The target is a bacterial DUF2750 domain-containing protein.

Target sequence: MTQSASQAWAFYREVAAAKTLWTVEDDVGYPAPKTAEGRRAQPFWSSQSRAAKVVAEVPAYAAFSPVAIPWDRFCETWVPDLMQDGLLVGVNWSGPRATGFDMEPEELKRNVQALIEDPKLRAPSA

Starting minibinder sequence: MTAEEIVEELLDNMGVGYAPRSEKYRKFFKKLLEALLRGDPDKLVDILYSAYGDLYTEDELREFVEEAFRLYEESRQ

Folding the sequences together gives this model.
Amino acid sequence: MTQSASQAWAFYREVAAAKTLWTVEDDVGYPAPKTAEGRRAQPFWSSQSRAAKVVAEVPAYAAFSPVAIPWDRFCETWVPDLMQDGLLVGVNWSGPRATGFDMEPEELKRNVQALIEDPKLRAPSA
Amino acid sequence: MTAEEIVEELLDNMGVGYAPRSEKYRKFFKKLLEALLRGDPDKLVDILYSAYGDLYTEDELREFVEEAFRLYEESRQ
């Protein structure tokens, strides 16, 4: 199992439970760096503390502040805008360079929504 | 390359890419683009230093800016 699959599972469970996810914003805007595959990704985190840790520990993110997004607004507004802009979504990026797993916005929406609709799927893997 | 693409590449080379629809980003981007179009490298450095002076020295920003103007001159050929 890759680290990215484990990070995605934690993201889906936490967002499905809290009905909220976080991004970050500075005075210029929302970050969307190019990924290794050449497409831009906007990072999202499944908790405020995960986003705050990146802001505290990664120099490139030091000027950003966490922004809470209600899940319904993410689905109705953010996902269509991200898709129109050709952006991927980063999920719980971490580490000294704030990197991690990226996916299509609609895939993130589907996976979290599946856990919202079937709470038995949210049990931790053992 | 268009002038807009050159400004986007400038920011990418600095490692500071942004989502394109933000009103704040569009205003910031417009200031950079105007400095490029006017041929004003000192202004472009000043704008970037105001935003990223904690990440880069002024000399480092000038190097990024010089490359952007080189590309801009080439695009006008």
């Amino acid at each position: 199992m890759t680290q990215s699959a484990s990070q995605a599972w934690a993201f889906y469970r936490e967002v499905a439970a809290a009905k909220t996810l976080w991004t970050v914003e500075d005075d210029v805007g929302y970050p969307a760096p190019k990924t290794a595959e050449g497409r831009r990704a906007q990072p999202f985190w499944s908790s405020q503390s995960r986003a705050a840790k990146v802001v505290a520990e990664v120099p490139a993110y030091a000027a950003f502040s966490p922004v809470a997004i209600p899940w319904d607004r993410f689905c109705e507004t953010w996902v269509p805008d991200l898709m129109q802009d050709g952006l991927l979504v980063g999920v719980n990026w971490s580490g000294p360079r704030a990197t991690g797993f990226d996916m299509e916005p609609e895939e993130l929406k589907r996976n979290v929504q599946a856990l919202i609709e079937d709470p038995k799927l949210r049990a931790p893997s053992a | 390359m268009t002038a807009e693409e050159i400004v986007e590449e400038l920011l990418d080379n600095m490692g500071v890419g942004y989502a394109p629809r933000s009103e704040k980003y569009r205003k910031f981007f417009k200031k950079l683009l105007e400095a490029l179009l006017r041929g004003d490298p000192d202004k472009l450095v000043d704008i970037l230093y105001s935003a990223y002076g904690d990440l880069y020295t002024e000399d480092e920003l000038r190097e990024f800016v010089e490359e952007a103007f080189r590309l801009y001159e080439e695009s006008r050929q």

Every structure and binding outcome here is a computed prediction, and none has been measured in the lab.

The first mutant makes two substitutions in the binder: glutamate 8 to aspartate in helix 1, and tyrosine 25 to phenylalanine in helix 2. Glu8 only grazes the target's Arg40, while Tyr25 rests against the target's Val28 and shares a backbone hydrogen bond with it. The pair comes out behind the starting design in the prediction. Phe25 keeps both interactions, but Asp8 has no lasting contact. The shorter acid or the missing hydroxyl could be responsible, and the starting design remains the current lead.

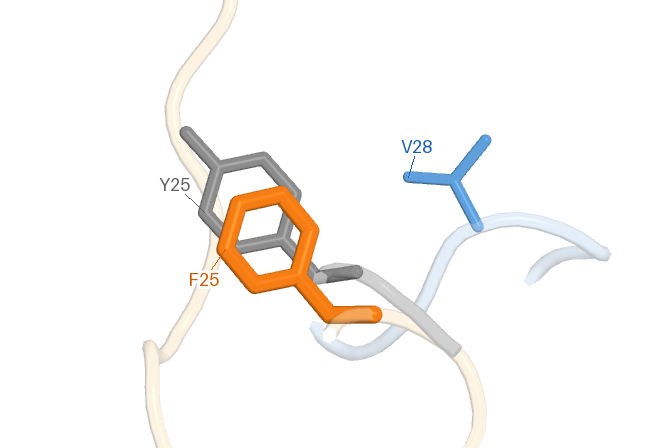
Tyrosine 25 to phenylalanine beside the target's Val28, with the old side chain in gray, the new one in orange and the target in blue. These views use one predicted model apiece and draw its polar contacts as dashes; the description keeps to bonds found in a majority of the models.

Proline 20 to lysine alters the loop between the binder's first two helices, where the proline sits against the target's Asp85. The substitution is predicted to destabilize the complex. Lys20 hydrogen bonds to Asp85 through its backbone but forms no salt bridge. Elsewhere, binder Ser22 meets target Tyr30, and binder Asp12 stops resting against target Lys34. Proline's rigid ring may help hold this loop in shape.

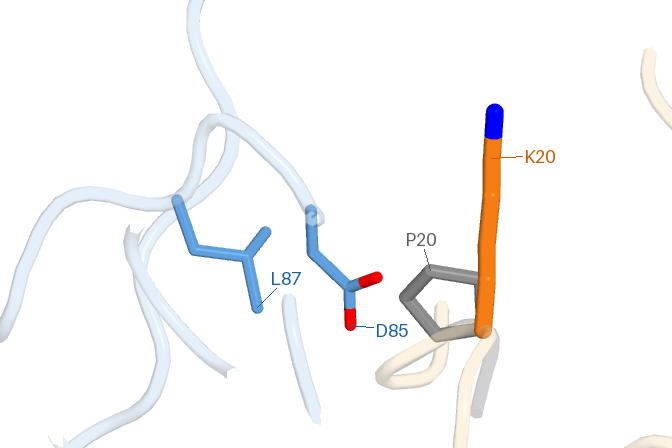
Proline 20 to lysine, with the target's Asp85 and Leu87.

In helix 1, aspartate 12 to phenylalanine replaces an acid that forms salt bridges with the target's Lys34 and Arg40. This mutant falls far behind in the prediction, and the binder can no longer be placed reliably. A nonpolar ring cannot pair with those positive charges, which probably accounts for the loss.

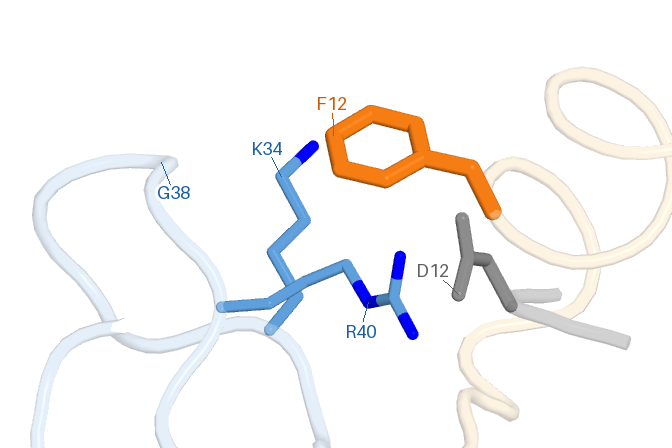
Aspartate 12 to phenylalanine, near the target's Lys34 and Arg40.

Glycine 17 to serine adds a small side chain to a loop residue whose backbone hydrogen bonds to the backbone of the target's Ala32. The prediction puts it behind the current lead. That bond survives, and binder Ser22 gains a contact with target Tyr30, so the contacts do not explain the result. The loop may need a backbone shape that glycine adopts more easily.

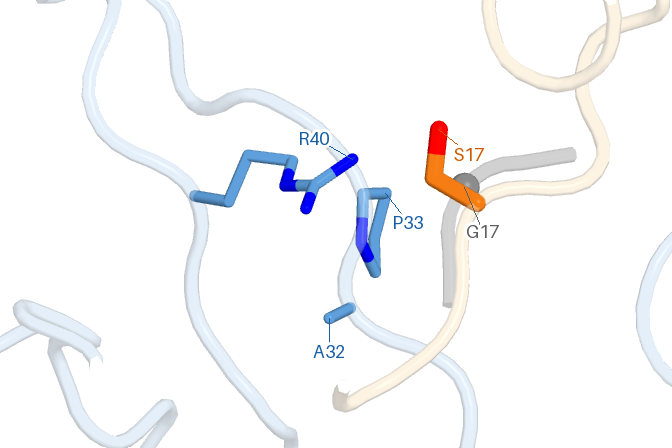
Glycine 17 to serine, with the target's Ala32, Pro33 and Arg40.

The next mutant combines glutamate 8 to aspartate with lysine 24 to isoleucine. Glu8 brushes the target's Arg40. Lys24, in helix 2, lies against the target's Glu25, Asp27 and Val28, forming a salt bridge with Glu25 and a hydrogen bond to the backbone of Asp26. Together the substitutions are predicted to destabilize the complex severely, leaving no dependable binding arrangement. Removing a positive charge from this acidic stretch is a plausible cause, though the lysine is not changed alone.

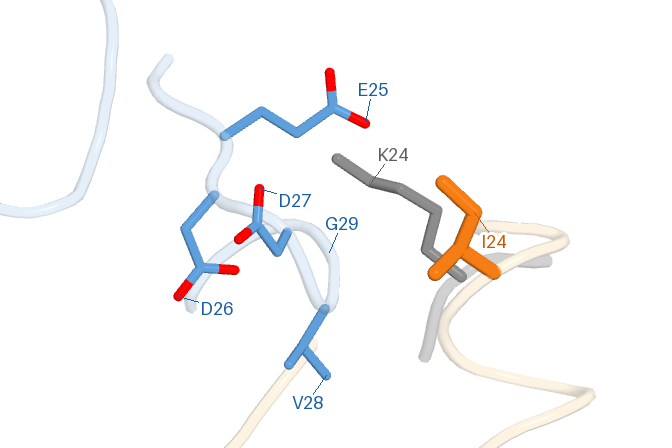
Lysine 24 to isoleucine, alongside the target's Glu25 through Gly29.

Alanine 19 to valine enlarges a loop residue whose only interaction is a backbone-to-backbone hydrogen bond with the target's Tyr30. This is predicted to stabilize the complex, and the mutant becomes the current lead. Val19 keeps the bond and now nestles against the target's Tyr30, Gln42 and Leu87, although binder Tyr25 loses its packing with target Val28. The branched side chain likely fills space that alanine leaves empty, burying more nonpolar surface.

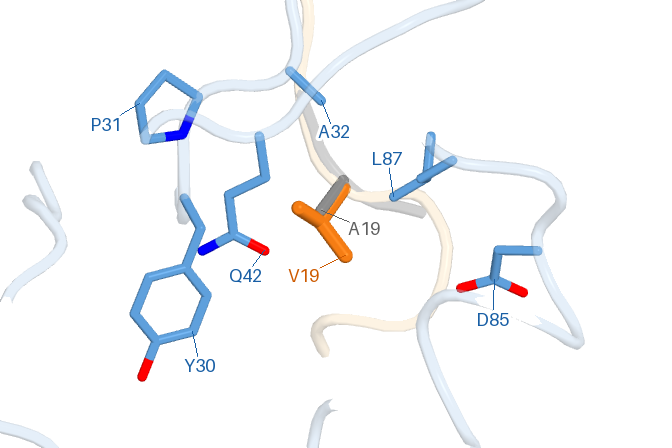
Alanine 19 to valine, among the target's Tyr30, Gln42 and Leu87.

With Val19 in place, arginine 21 to asparagine is paired with lysine 24 to tyrosine. From the loop, Arg21 reaches a target helix, touching Asp81, hydrogen bonding to Gln84 and forming a salt bridge with Asp85. Lys24 holds the target's Glu25 and the backbone of Asp26. The mutant comes out far behind in the prediction, with no trustworthy placement. It removes positive charges facing two acidic patches, a likely reason, but the cost cannot be divided between them.

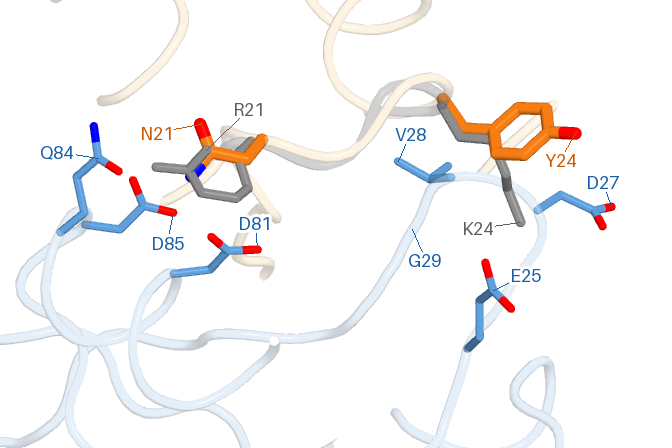
Arginine 21 to asparagine and lysine 24 to tyrosine, overlaid on the earlier design's pose near the target's Glu25, Asp27, Asp81 and Asp85.

Aspartate 54 to tyrosine changes a helix 3 residue that has no regular contact with the target. It comes out ahead in the prediction, so Tyr54 joins Val19 in the current lead. The tyrosine hydrogen bonds to the backbone of the target's Ala60 and lies against Ala62 and Ala63. Small alanines leave the backbone accessible, and a long ring tipped with a hydroxyl seems well suited to covering them while reaching a polar partner.

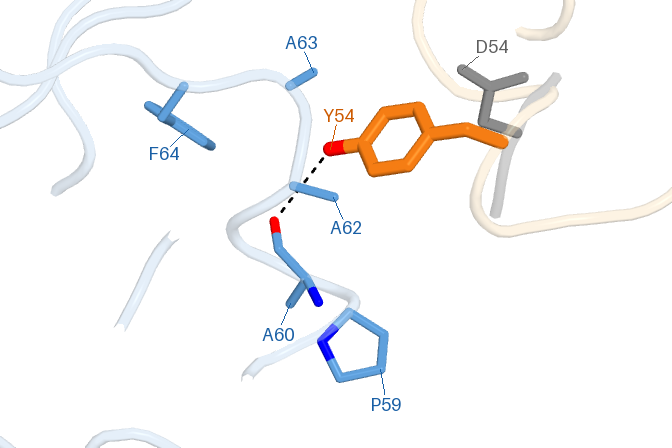
Aspartate 54 to tyrosine, with the target's Ala60, Ala62 and Ala63.

Two aromatic residues change next: tyrosine 18 to histidine in the loop, and tyrosine 52 to tryptophan in helix 3. Tyr18 hydrogen bonds to the target's Asp26 and also touches its Val28, Gly29, Tyr30 and Phe64, while Tyr52 just skims Val28. The combination is predicted to stabilize the complex, and both substitutions enter the current lead.

His18 keeps the Asp26 bond, trades Phe64 for the target's Pro31, and bonds through its backbone to target Arg40. Trp52 settles against Val28. Binder Glu8 gains a salt bridge and a backbone hydrogen bond with Arg40, and binder Ser22 meets Tyr30. In exchange, the binder's Asp12 loses its salt bridge to Lys34, its Lys24 leaves Asp27, and its Tyr54 leaves Ala62. A smaller ring may let the loop seat differently while a larger one covers Val28, but neither can claim the gain alone.

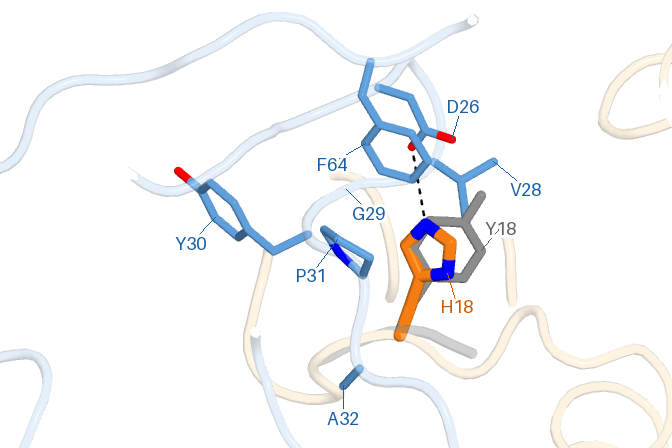
Tyrosine 18 to histidine, with the target's Asp26, Tyr30, Pro31 and Phe64.

Aspartate 12 to tyrosine comes together with tyrosine 25 to glutamine. In the current lead, Asp12 touches the target's Lys34 and pairs with its Arg40, and Tyr25 shares a backbone hydrogen bond with its Val28. This mutant lands behind in the prediction. The binder shifts, putting Tyr12 against target Pro33 and Lys34, while Gln25 hydrogen bonds to target Glu25 and the Asp26 backbone. Binder Glu9 finds a salt bridge with Lys34, but His18 slips off the target's Tyr30 and Pro31. The new contacts apparently fail to repay the disturbed loop and the lost Asp12 charge.

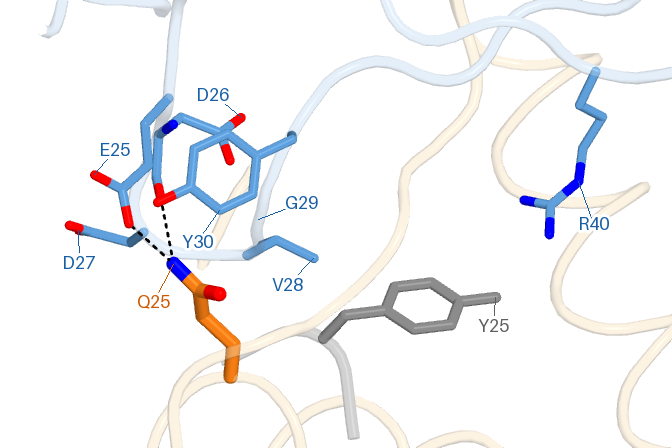
Tyrosine 25 to glutamine, near the target's Glu25, Asp26, Val28 and Gly29.

Leucine 55 to threonine affects a helix 3 side chain that leans on the target's Pro59 and Ala60. It is predicted to destabilize the complex greatly. Thr55 makes no consistent contact, probably because it is too short and polar to cover this small hydrophobic patch.

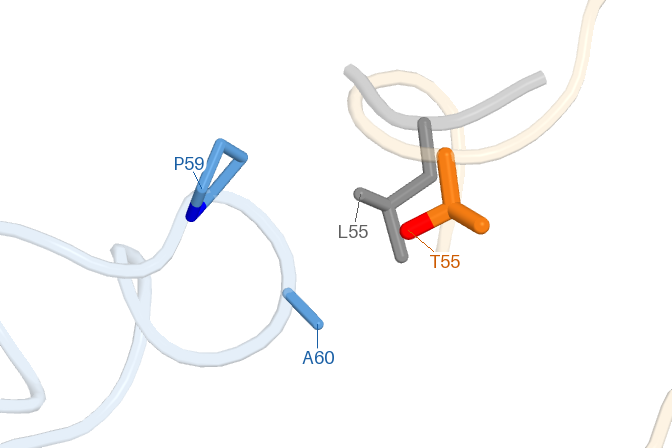
Leucine 55 to threonine, beside the target's Pro59 and Ala60.

In helix 2, phenylalanine 28 to leucine replaces a ring that touches the target's Val28. The mutant trails the current lead in the prediction. Leu28 still reaches the valine, but binder Glu8 loses its bonds to target Arg40, and binder Ser22 parts from target Tyr30. These losses elsewhere suggest that the larger ring helps set how the whole binder sits.

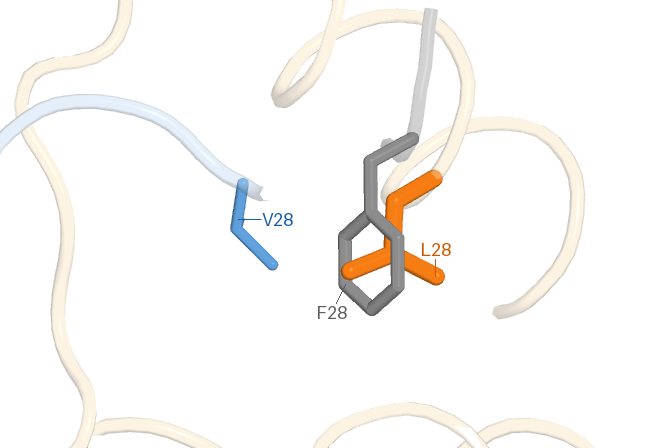
Phenylalanine 28 to leucine in the binder, with the target's Val28.

Proline 20 to histidine revisits the loop position next to the target's Asp85. The prediction places it far behind, and His20 keeps no stable hold on the target. Since lysine also loses here, a reasonable inference is that proline's compact shape and constrained backbone matter more than offering Asp85 a polar partner.

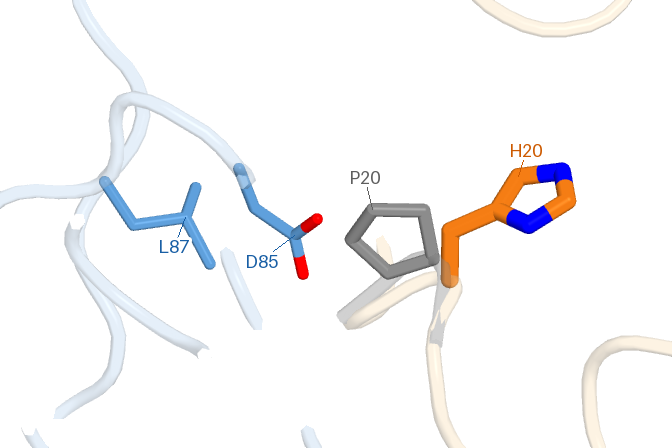
Proline 20 to histidine, near the target's Asp85 and Leu87.

Leucine 11 to lysine changes a helix 1 residue in only glancing contact with the target's Arg40. It is predicted to destabilize the complex sharply, and no clear binding position emerges. So light a contact hardly explains this. Lysine may repel Arg40, or the leucine may support the binder's own fold.

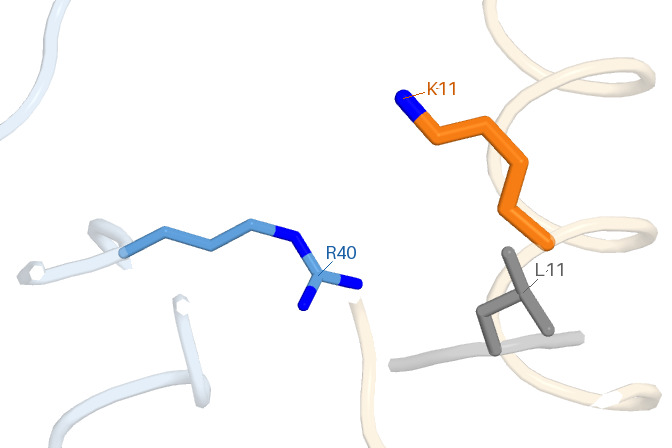
Leucine 11 to lysine, beside the target's Arg40.

Another mutant joins glycine 17 to lysine with leucine 55 to arginine. Gly17 pairs with the backbone of the target's Ala32, and Leu55 covers its Pro59 and Ala60. The result is far behind in the prediction, with the binder's placement uncertain. Either substitution could be responsible, since one puts a long side chain where even serine is disfavored and the other brings a charge to a nonpolar patch.

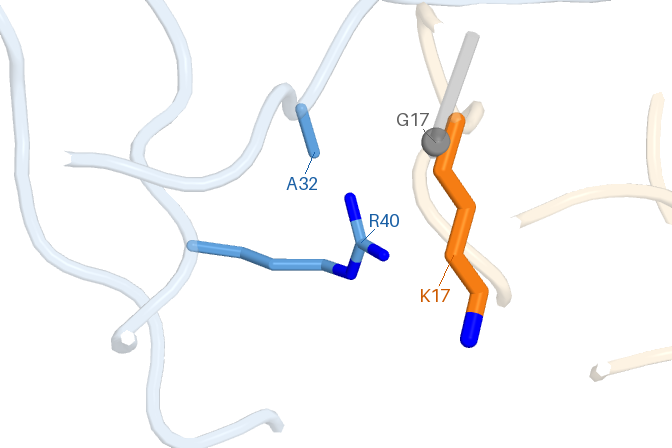
Glycine 17 to lysine, with the target's Ala32 and Arg40.

Tryptophan 52 to histidine shrinks the helix 3 ring that rests on the target's Val28. This is predicted to destabilize the complex by a wide margin. His52 has no persistent contact, the backbones of binder Glu8 and His18 let go of target Arg40, and His18 also leaves target Pro31. New contacts, including binder Val16 with target Tyr61 and Phe64, do not compensate. Tryptophan's broad nonpolar face probably both covers Val28 and steadies the surrounding interface.

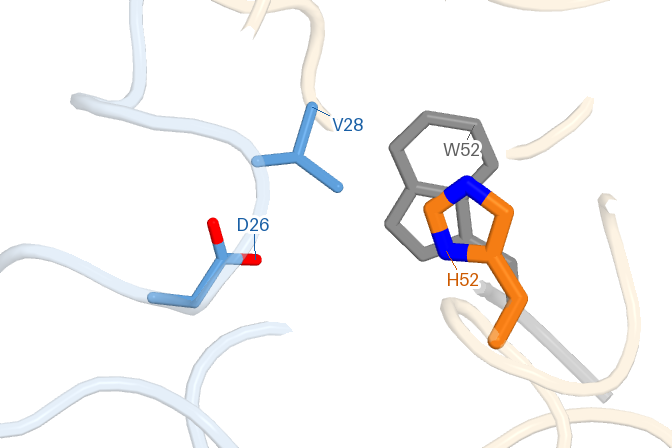
Tryptophan 52 to histidine, near the target's Asp26 and Val28.

Histidine 18 to tyrosine restores the starting loop residue, here alongside tyrosine 54 to serine. His18 bonds to the target's Asp26 and Arg40 and lines Val28 through Pro31, while Tyr54 engages the target's Ala60 and Ala63. The pair comes out far behind in the prediction. Tyr18 recovers its original contacts, Ser54 makes none that last, and binder Glu8 loses its bonds to Arg40. The earlier gain from Tyr54 suggests that its removal contributes, so this does not establish that histidine beats tyrosine at position 18.

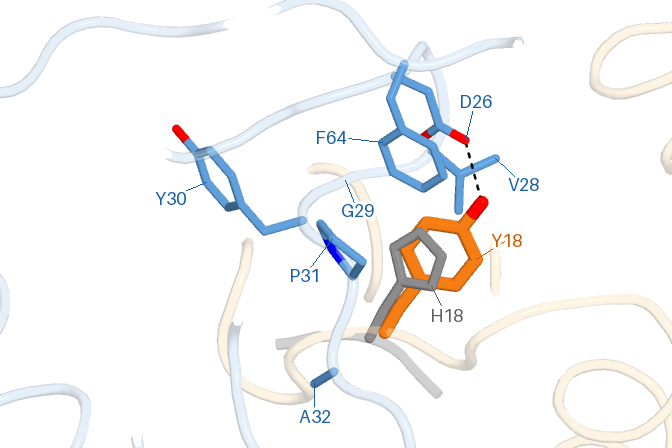
Histidine 18 to tyrosine, among the target's Asp26, Val28, Tyr30 and Phe64.

Histidine 18 to tryptophan changes only the loop residue, with its hydrogen bond to the target's Asp26 and its contacts from Val28 to Pro31. It is predicted to destabilize the complex heavily, and no convincing bound arrangement remains. Histidine and tyrosine both fit here and both reach Asp26, so tryptophan's fused rings may be too wide to do the same.

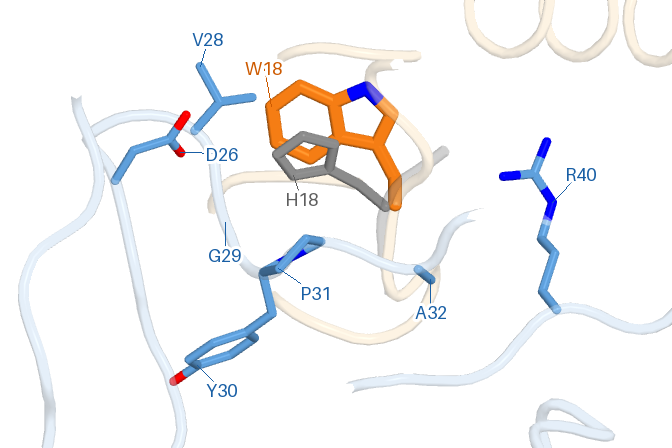
Histidine 18 to tryptophan, with the target's Asp26, Tyr30, Pro31 and Arg40.

Serine 22 to methionine lengthens a loop residue that touches the target's Tyr30. The mutant ends up far behind in the prediction, without a reliable position on the target. There may be too little room for methionine where the binder's loop meets the target's.

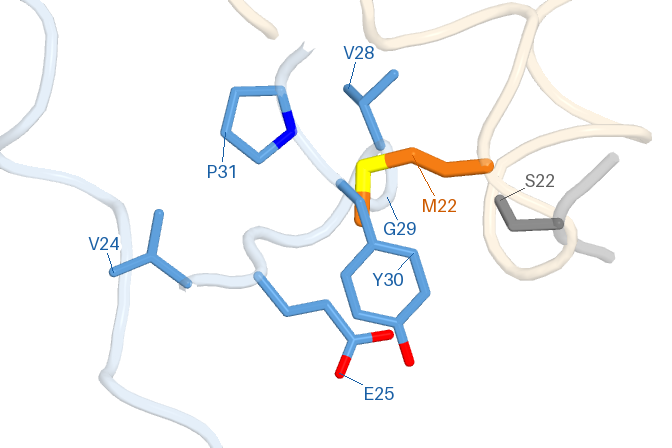
Serine 22 to methionine, overlaid on the earlier design's pose near the target's Glu25, Gly29 and Tyr30.

The best design overall carries four substitutions: tyrosine 18 to histidine, alanine 19 to valine, tyrosine 52 to tryptophan and aspartate 54 to tyrosine. It comes out far ahead of the starting design in the prediction, and its interface is modelled with confidence.

Final sequence: MTAEEIVEELLDNMGVGHVPRSEKYRKFFKKLLEALLRGDPDKLVDILYSAWGYLYTEDELREFVEEAFRLYEESRQ

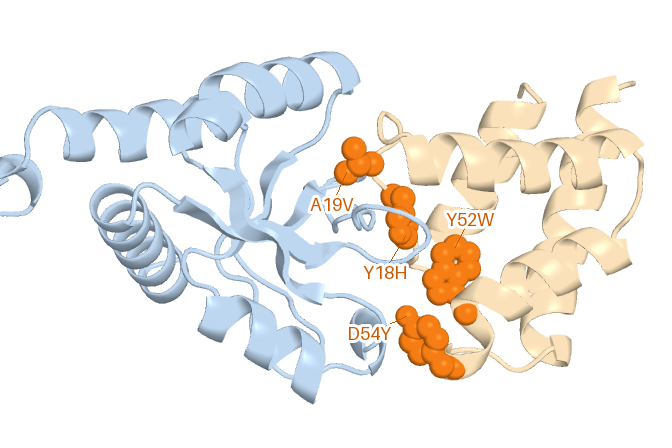
The whole final complex, with the target in pale blue, the binder in pale orange and the side chains that differ from the start as orange spheres.

Against this target, the predictions favor a binder loop that closely follows the target's Val28 to Ala32 segment, with backbone hydrogen bonds from binder positions 17 and 19. That loop does best with glycine at 17, a single ring able to hydrogen bond to target Asp26 at 18, a compact hydrophobic side chain such as valine at 19, proline at 20 and a small residue such as serine at 22.

Around the loop, the predictions favor matched charges and well-covered nonpolar patches. The binder's Glu8 and Asp12 face the target's Arg40, its Arg21 faces Asp81 and Asp85, and its Lys24 faces Glu25. Large aromatic rings at binder positions 28 and 52 cover the target's Val28, whose backbone pairs with that of binder Tyr25. Binder Tyr54 and Leu55 extend the interface over the target's Pro59, Ala60 and Ala63.

The changes to avoid, according to the predictions, are adding bulk at binder positions 17, 20 or 22, putting tryptophan at 18, stripping the charges from 12, 21 and 24, shrinking the rings at 28 or 52, and replacing Leu11 or Leu55 with polar or charged residues.